# A nanobody against a GNAT-family N-acetylglutamate synthase

The nanobody covers a mixed surface on this N-acetylglutamate synthase from Cytophagales: a helix bearing acidic and aromatic side chains, strands where arginines lie beside a hydrophobic patch, and a rim of loops. Structures and binding effects alike are predictions from modelled interfaces, and none is measured.

Target sequence: MTRSSPTIRAYTPDDQPALLALLRRNTPRFFHVSEEQEYRTYLERHREEYFVVEADGAIVGAGGLNYFPDEQLARLSWDVVDPERHGQGIGHLLTSYRLERLRQRPEIRQVVVRTTQEVYRFYEKMGFTLVRTEHDFWAPGFDLYQMQRAL

Starting binder: EVQLVESGGGLVQPGGSLRLSCAASGFTFGLGVMAWFRQAPGKEREGVSGINTNSGSTYYADSVKGRFTISSDNAKNTVYLQMNSLRPEDTAVYYCARLSPESLNPFDIREVDYWGKGTLVTVSS

Folding the sequences together gives this model.
């Protein structure tokens, strides 16, 4: 019996190789090949709060928060889930955790996420509303689905 | 190594035109979202125009709409800014930039991944 309940913790730089590997397992279906360098740059230069989900001794998901307090806004950033764990609630756990964290920040009123045509329905189920699309925004074949919700 | 090299700056009279170029190298896959920023003496750097080179979408600051046109030549990895009807308040160092694709604001300076060294534009009689 090797199953364990998922837990969430803060990202540390030692996690980067595992997260890049996790993104590669989602490529090309959910990410274009060009996005690995973008993810590396995000983790090194633009990360503010970033969280990892651990289960069964491995990192199975990750995602973060970036803050825009002058606009009373936070962004869900770089959500990556192990494709073999899709449908097992890892994305829901990670999103619920971050929403609860944001509710404790009275200066933040809205949350935005930017995703693709393949993924946006998950965020609809989490209460986000589609507000903008743009064809090929991320890369050829990867459209922008920008979504927003109130807190 | 990523490099962004601007050219085309100079001295021009009010009402004149200039065309800036930004040659990019060191990117593995396309240019993504590219932008021009400018910084006048004593002022903060501000966004001028941007282009998503994948989608073709363009963005302009209100102060330059109708006067400036951004374009790209993806085969040459080059972005251009055509500046027409120049005014003295357009005097600044103009910087080419590559934005993080996650940037929500097309001119969010905090989300710039790479900067060029800049090219000076002076609009004066």
């Amino acid at each position: 019996m090797t199953r364990s309940s998922p837990t969430i913790r803060a990202y540390t730089p030692d996690d980067q190789p595992a997260l890049l590997a996790l993104l590669r397992r989602n490529t090309p279906r959910f990410f274009h090949v060009s996005e690995e360098q973008e993810y590396r740059t995000y983790l090194e230069r633009h990360r503010e709060e970033y969280f990892v989900v651990e289960a069964d001794g491995a990192i199975v998901g990750a995602g973060g928060l970036n803050y825009f307090p002058d606009e009373q806004l936070a962004r869900l950033s770089w959500d990556v889930v192990d494709p073999e764990r899709h449908g097992q609630g890892i994305g829901h756990l990670l999103t619920s955790y971050r929403l609860e964290r944001l509710r404790q920040r009275p200066e933040i009123r809205q949350v935005v996420v930017r995703t693709t045509q393949e993924v946006y329905r998950f965020y609809e189920k989490m209460g986000f509303t589609l507000v903008r699309t743009e064809h090929d925004f991320w890369a050829p074949g990867f459209d922008l689905y920008q979504m927003q919700r109130a807190l | 190594e990523v490099q962004l090299v601007e050219s085309g700056g100079g001295l021009v009279q009010p009402g004149g035109s200039l065309r800036l170029s930004c040659a990019a190298s060191g990117f593995t896959f396309g240019l993504g979202v590219m932008a021009w920023f400018r910084q006048a003496p004593g002022k903060e750097r501000e966004g001028v125009s941007g282009i998503n080179t994948n989608s073709g979408s363009t963005y302009y600051a209100d102060s330059v709409k109708g006067r400036f046109t951004i374009s790209s030549d993806n085969a040459k990895n080059t972005v251009y800014l055509q500046m027409n009807s120049l005014r003295p308040e357009d005097t600044a160092v103009y910087y080419c930039a590559r934005l993080s694709p996650e940037s929500l604001n097309p001119f969010d300076i905090r989300e710039v991944d790479y900067w060029g060294k800049g090219t000076l534009v002076t609009v004066s009689s």

Numbering runs sequentially along each chain, without an antibody scheme. All mutations are in the binder, and each mutant is built on and compared with the template, the best design so far.

## The helical face and the rim

With Ser55Lys and Asp113Glu, predicted binding is greatly diminished. In the template, Ser55 of CDR2 hydrogen-bonds to target Glu134, while Asp113 of CDR3 meets target Thr41, Arg45 and His46, close to the like charge of Glu38. The mutant cannot be placed reliably on the target, so there are no new contacts to interpret.

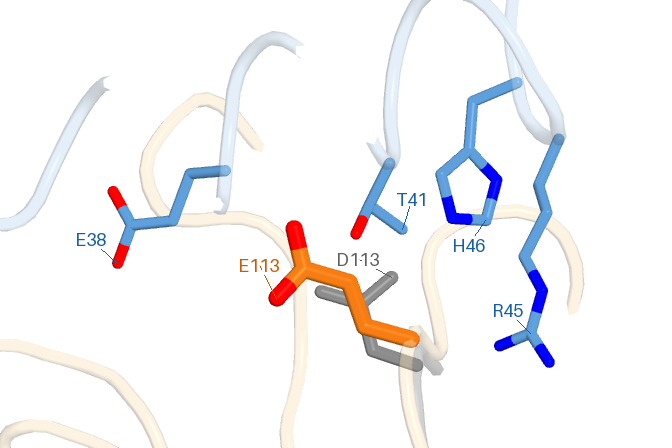
Asp113Glu beside target Glu38, Thr41, Arg45 and His46, with the old side chain gray, the new one orange and target residues blue. Each close-up shows one of several predicted models, with close polar atoms joined by dashes; the discussion ignores those that don't recur across predictions.

Introduce Ser55Gly and Asp108Leu, and what you get is a steep decline in predicted binding. Leu108 in CDR3 rests against target Phe68, which the aspartate only grazes, but Gly55 has no hydroxyl to offer target Glu134. The whole binder also shifts, so the lost hydrogen bond may be only part of the cost.

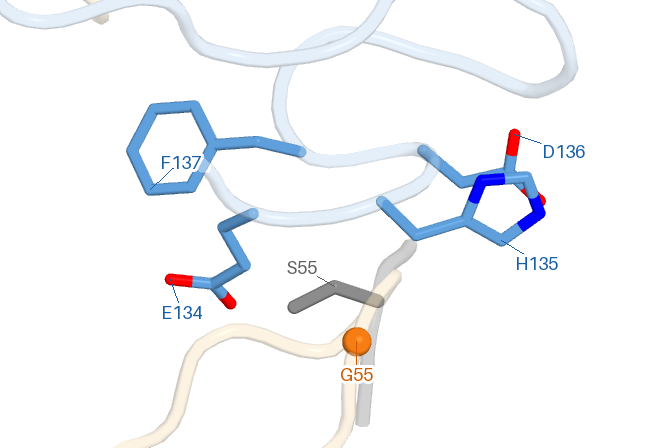
Ser55Gly beside target Glu134, His135, Asp136 and Phe137.

With Phe29Leu and Asp108Lys present, the binder's hold is expected to loosen sharply. Phe29 in CDR1 lies against target Val33 and Ser34, whereas the smaller leucine finds no lasting contact. Lys108 only brushes target Phe68 and Glu71. New polar contacts elsewhere apparently do not compensate.

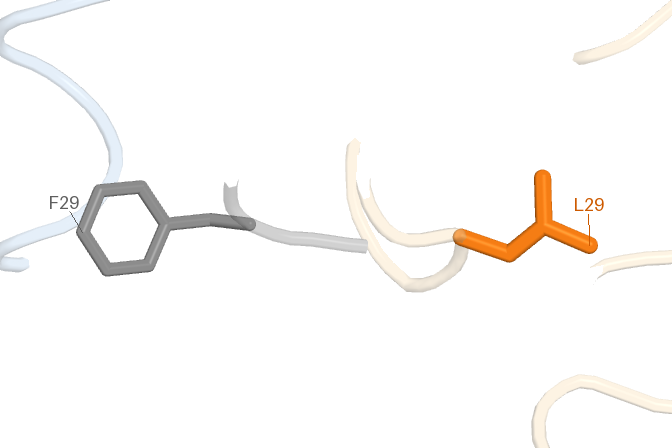
Phe29Leu, with the old binder laid onto the new pose and no target residue near enough to draw.

## CDR3 across the strands and helix

In the Glu102Leu and Asn105Ser mutant, modelled binding is much weaker. Glu102 forms a salt bridge with target Arg75 and backbone hydrogen bonds to Arg75 and Arg114. Leucine nestles among target Arg75, Ser77, Trp78 and Trp138, but loses the bridge and the bond to Arg114, and the pose moves. Binder position 105 has no stable contact either way, so I suspect the missing charge.

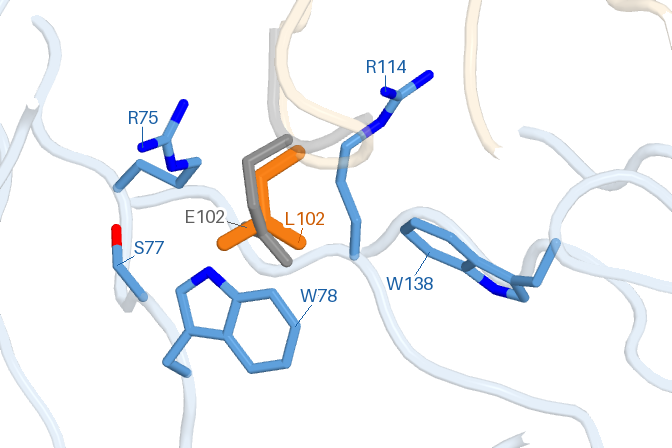
Glu102Leu among target Arg75, Ser77, Trp78, Arg114 and Trp138.

Introduce Ser103Ala and Asp113Tyr, and you get an improvement in predicted binding. Ala103 keeps the serine's backbone hydrogen bond to target Arg114. Tyr113 gives up the aspartate's hydrogen bond to target His46, but lies against Glu38, Thr41, Tyr42 and His46 of the helix. Replacing a repelled carboxylate with a broad, neutral ring is the likelier benefit, though the mutations are not separated. Both enter the template.

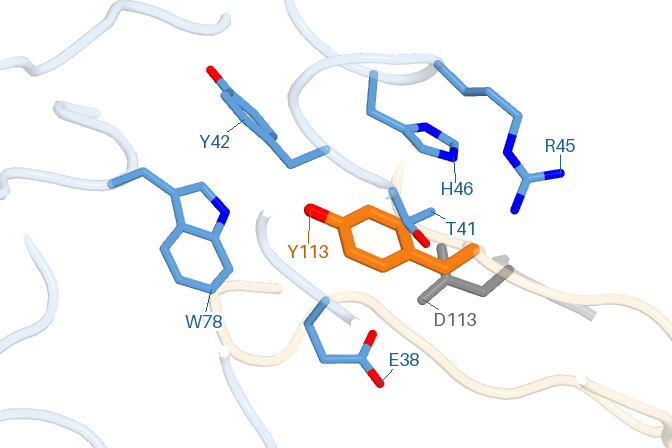
Asp113Tyr with target Glu38, Thr41, Tyr42, Arg45, His46 and Trp78.

## The target loops and neighbouring helix

Provided Thr28Tyr and Ser100Gly are present, the binder's hold is predicted to tighten. Thr28 only skims the target, whereas the larger tyrosine leans on target His32 and Ser34. Nearby, binder Leu31 gains contact with target His32 and Ala139. Binder position 100 has no steady partner before or after, although glycine could help CDR3 settle. This pair is carried forward too.

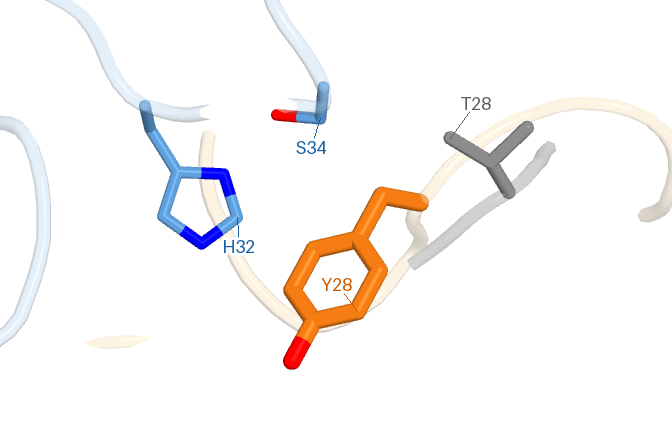
Thr28Tyr beside target His32 and Ser34, with the old binder laid onto the new pose.

With Phe27Asp and Asn54Ser, predicted binding is essentially preserved. Either residue at binder position 27 merely grazes target Gln37, and Ser54 reproduces the asparagine's hydrogen bond to the backbone of target Asp136. Elsewhere, binder Tyr28 loses its packing while binder Arg98 gains a salt bridge to target Glu38. Such trades seem to balance, and the template stays.

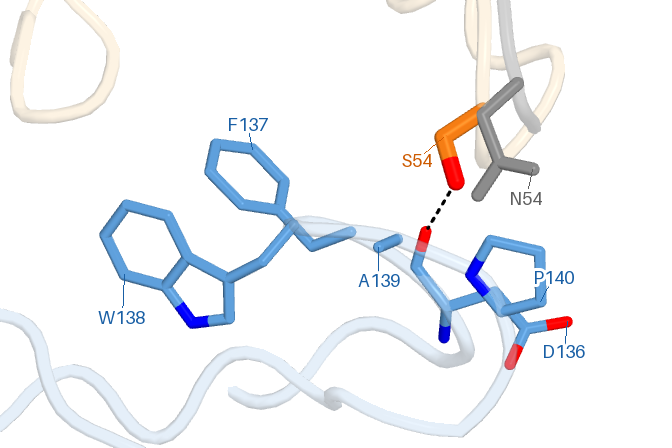
Asn54Ser beside the target loop from Asp136 to Pro140.

Introduce Leu31Glu and Tyr113Phe, and you get no real shift in computed binding. Glu31 exchanges the leucine's contacts for a hydrogen bond to target Ser34, near the like charge of Glu35. Phe113 covers the same helix residues as tyrosine, suggesting that the ring matters more than the hydroxyl. Neither mutation is kept.

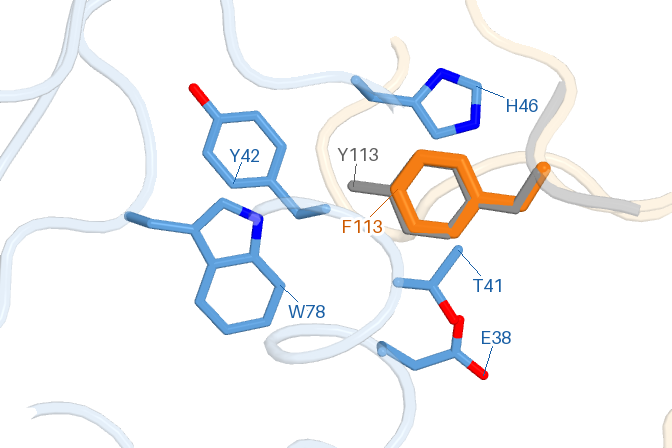
Tyr113Phe with target Glu38, Thr41, Tyr42, His46 and Trp78.

## The middle of CDR3 and its CDR2 neighbours

When Tyr59Asn and Leu104Asp are present, the modelled hold loosens. Leu104 sits against target Phe68, Arg75, Val112 and Arg114; aspartate keeps only Arg114, with which it forms a salt bridge. That charge pair probably cannot repay the lost hydrophobic packing. Asn59 also loses the tyrosine's glancing contact with target Arg132 and Glu134.

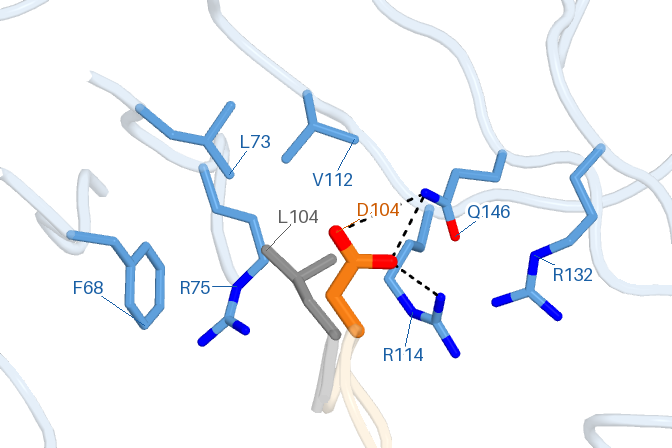
Leu104Asp among target residues including Phe68, Arg75, Val112 and Arg114.

In the Asn52Trp and Pro101Leu mutant, predicted binding is diminished. Trp52 makes fuller contact with target Phe137 than the asparagine does. Leu101 keeps target Glu38 but exchanges Trp78 for Glu35, and binder Tyr113 loses touch with Glu38. The proline's rigid ring may be holding CDR3 in a shape that suits this surface.

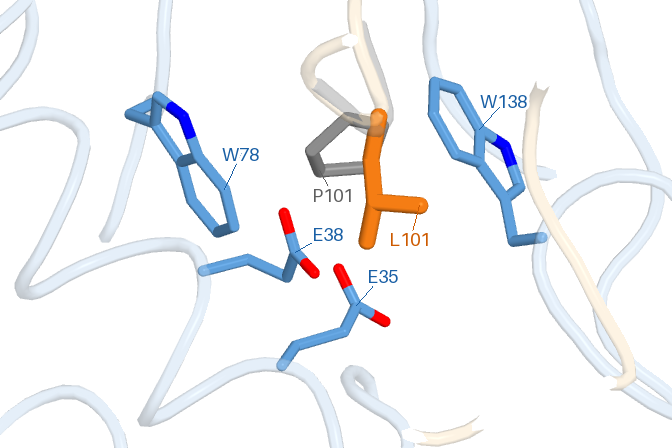
Pro101Leu with target Glu35, Glu38, Trp78 and Trp138.

## CDR1 and the base of CDR3

Introduce Leu31Arg and Tyr113Ser, and the result is a decline in predicted binding. Arg31 keeps the leucine's contact with target His32 and adds salt bridges to Glu35 and Glu38, plus hydrogen bonds to Ser34 and the Trp138 backbone. Ser113, however, offers only a backbone hydrogen bond to target Arg45. Losing the ring from the helix seems to outweigh the arginine's gains.

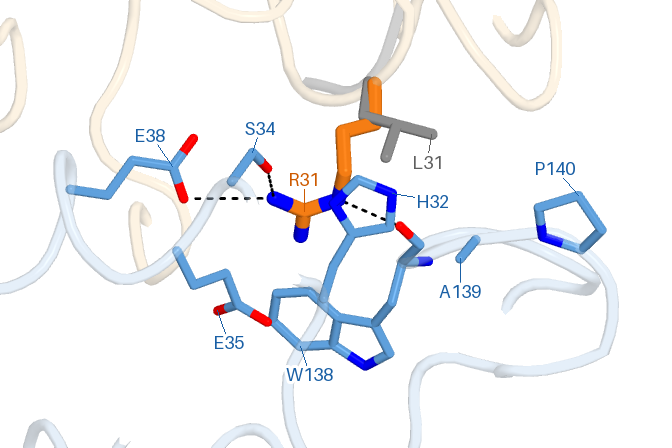
Leu31Arg among target residues including His32, Ser34, Glu35, Glu38 and Trp138.

With Tyr28Thr and Tyr113Asp in place, the hold is expected to loosen. Both restore starting residues: Thr28 loses touch with target His32 and Ser34, and Asp113 reaches only target Thr41 and His46. Since the binder still has Gly100 and Ala103, at least one of the tyrosines appears to contribute in its own right.

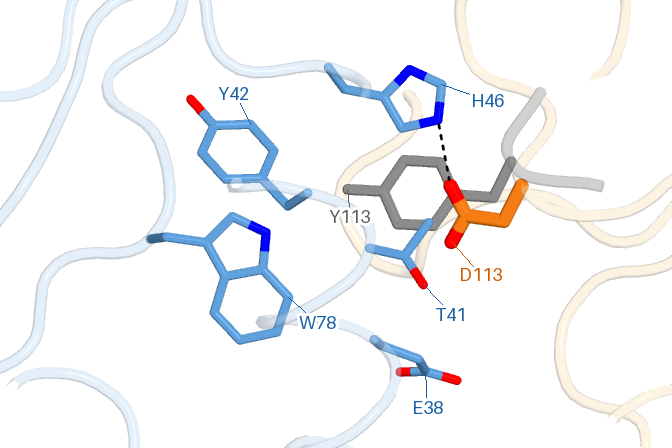
Tyr113Asp with target Glu38, Thr41, Tyr42, His46 and Trp78.

With Tyr28Val and Tyr114Trp, modelled binding is about the same. Val28 keeps target Ser34 but not His32. Binder Trp114 gives up the tyrosine's hydrogen bond to target Thr41 while spreading over Gln37, Glu38 and Thr41. The changes may each be harmless or may cancel, and the template is unchanged.

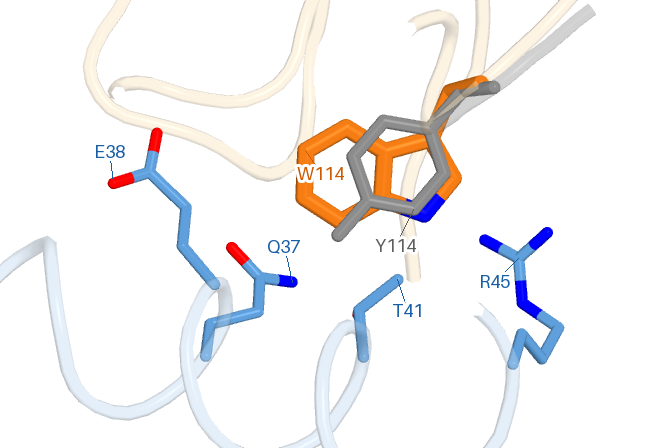
Tyr114Trp beside target Gln37, Glu38, Thr41 and Arg45.

## The strands and the acidic edge

Introduce Ser55Asp and Leu104Tyr, and you get a drop in predicted binding. Asp55 replaces a hydrogen bond to target Glu134 with a like charge beside it. Tyr104 keeps target Val112 but leaves Phe68, Arg75 and Arg114 for Leu73 and Gln146. Repulsion, a ring too bulky for the leucine's place, or both could be responsible.

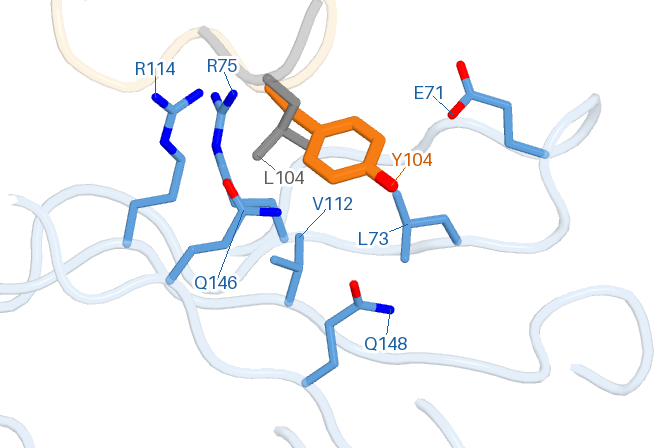
Leu104Tyr among target residues including Leu73, Arg75, Val112, Arg114 and Gln146.

Once Tyr28Arg and Asn54Arg are present, the computed hold loosens. Arg28 touches target His32 and Ser34 as the tyrosine does. Arg54 trades a hydrogen bond to the backbone of target Asp136 for a salt bridge with its side chain, and also meets Pro140. These contacts look reasonable and do not explain the decline.

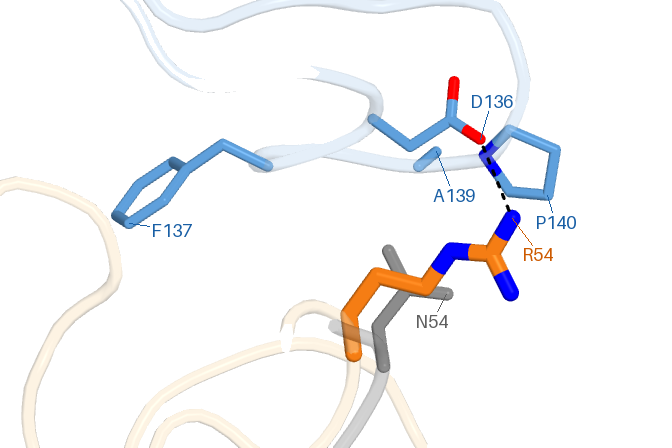
Asn54Arg beside target Asp136, Phe137, Ala139 and Pro140.

## The interface as a whole

The best design carries Thr28Tyr, Ser100Gly, Ser103Ala and Asp113Tyr. It is predicted to bind far better than the start, with a confidently modelled interface.

Final binder: EVQLVESGGGLVQPGGSLRLSCAASGFYFGLGVMAWFRQAPGKEREGVSGINTNSGSTYYADSVKGRFTISSDNAKNTVYLQMNSLRPEDTAVYYCARLGPEALNPFDIREVYYWGKGTLVTVSS

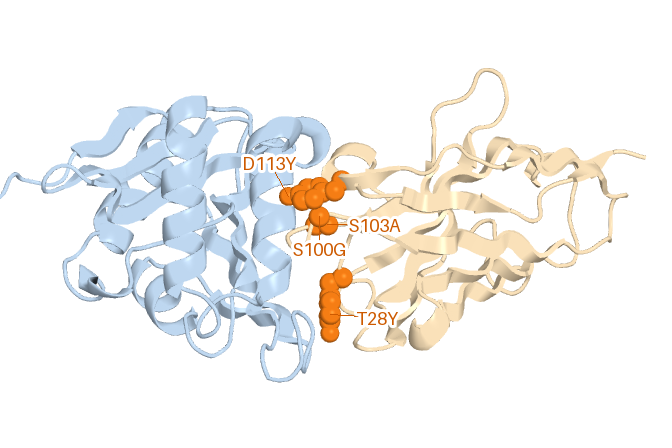
The final complex, with the target pale blue, the binder pale orange and side chains that differ from the start as orange spheres.

Because the mutations come in pairs, preferences at single positions are inferences. The predictions favor an interface carried mainly by CDR3: tyrosine or phenylalanine at 113 against the target helix, glutamate at 102 paired with target Arg75, leucine at 104 on target Phe68 and Val112, and proline at 101 beside target Trp78. At the rim, they favor a side chain at binder position 28 that reaches target Ser34, such as tyrosine, and small, neutral hydrogen-bonding residues at 54 and 55 for the target's Asp136 backbone and Glu134.

They disfavor acidic or small residues at binder position 113, aspartate or tyrosine at 104, and giving up binder Ser55 or Glu102. They also warn against chasing charge pairs, since mutants with new salt bridges from binder positions 31, 54 and 104 all have weaker predicted binding.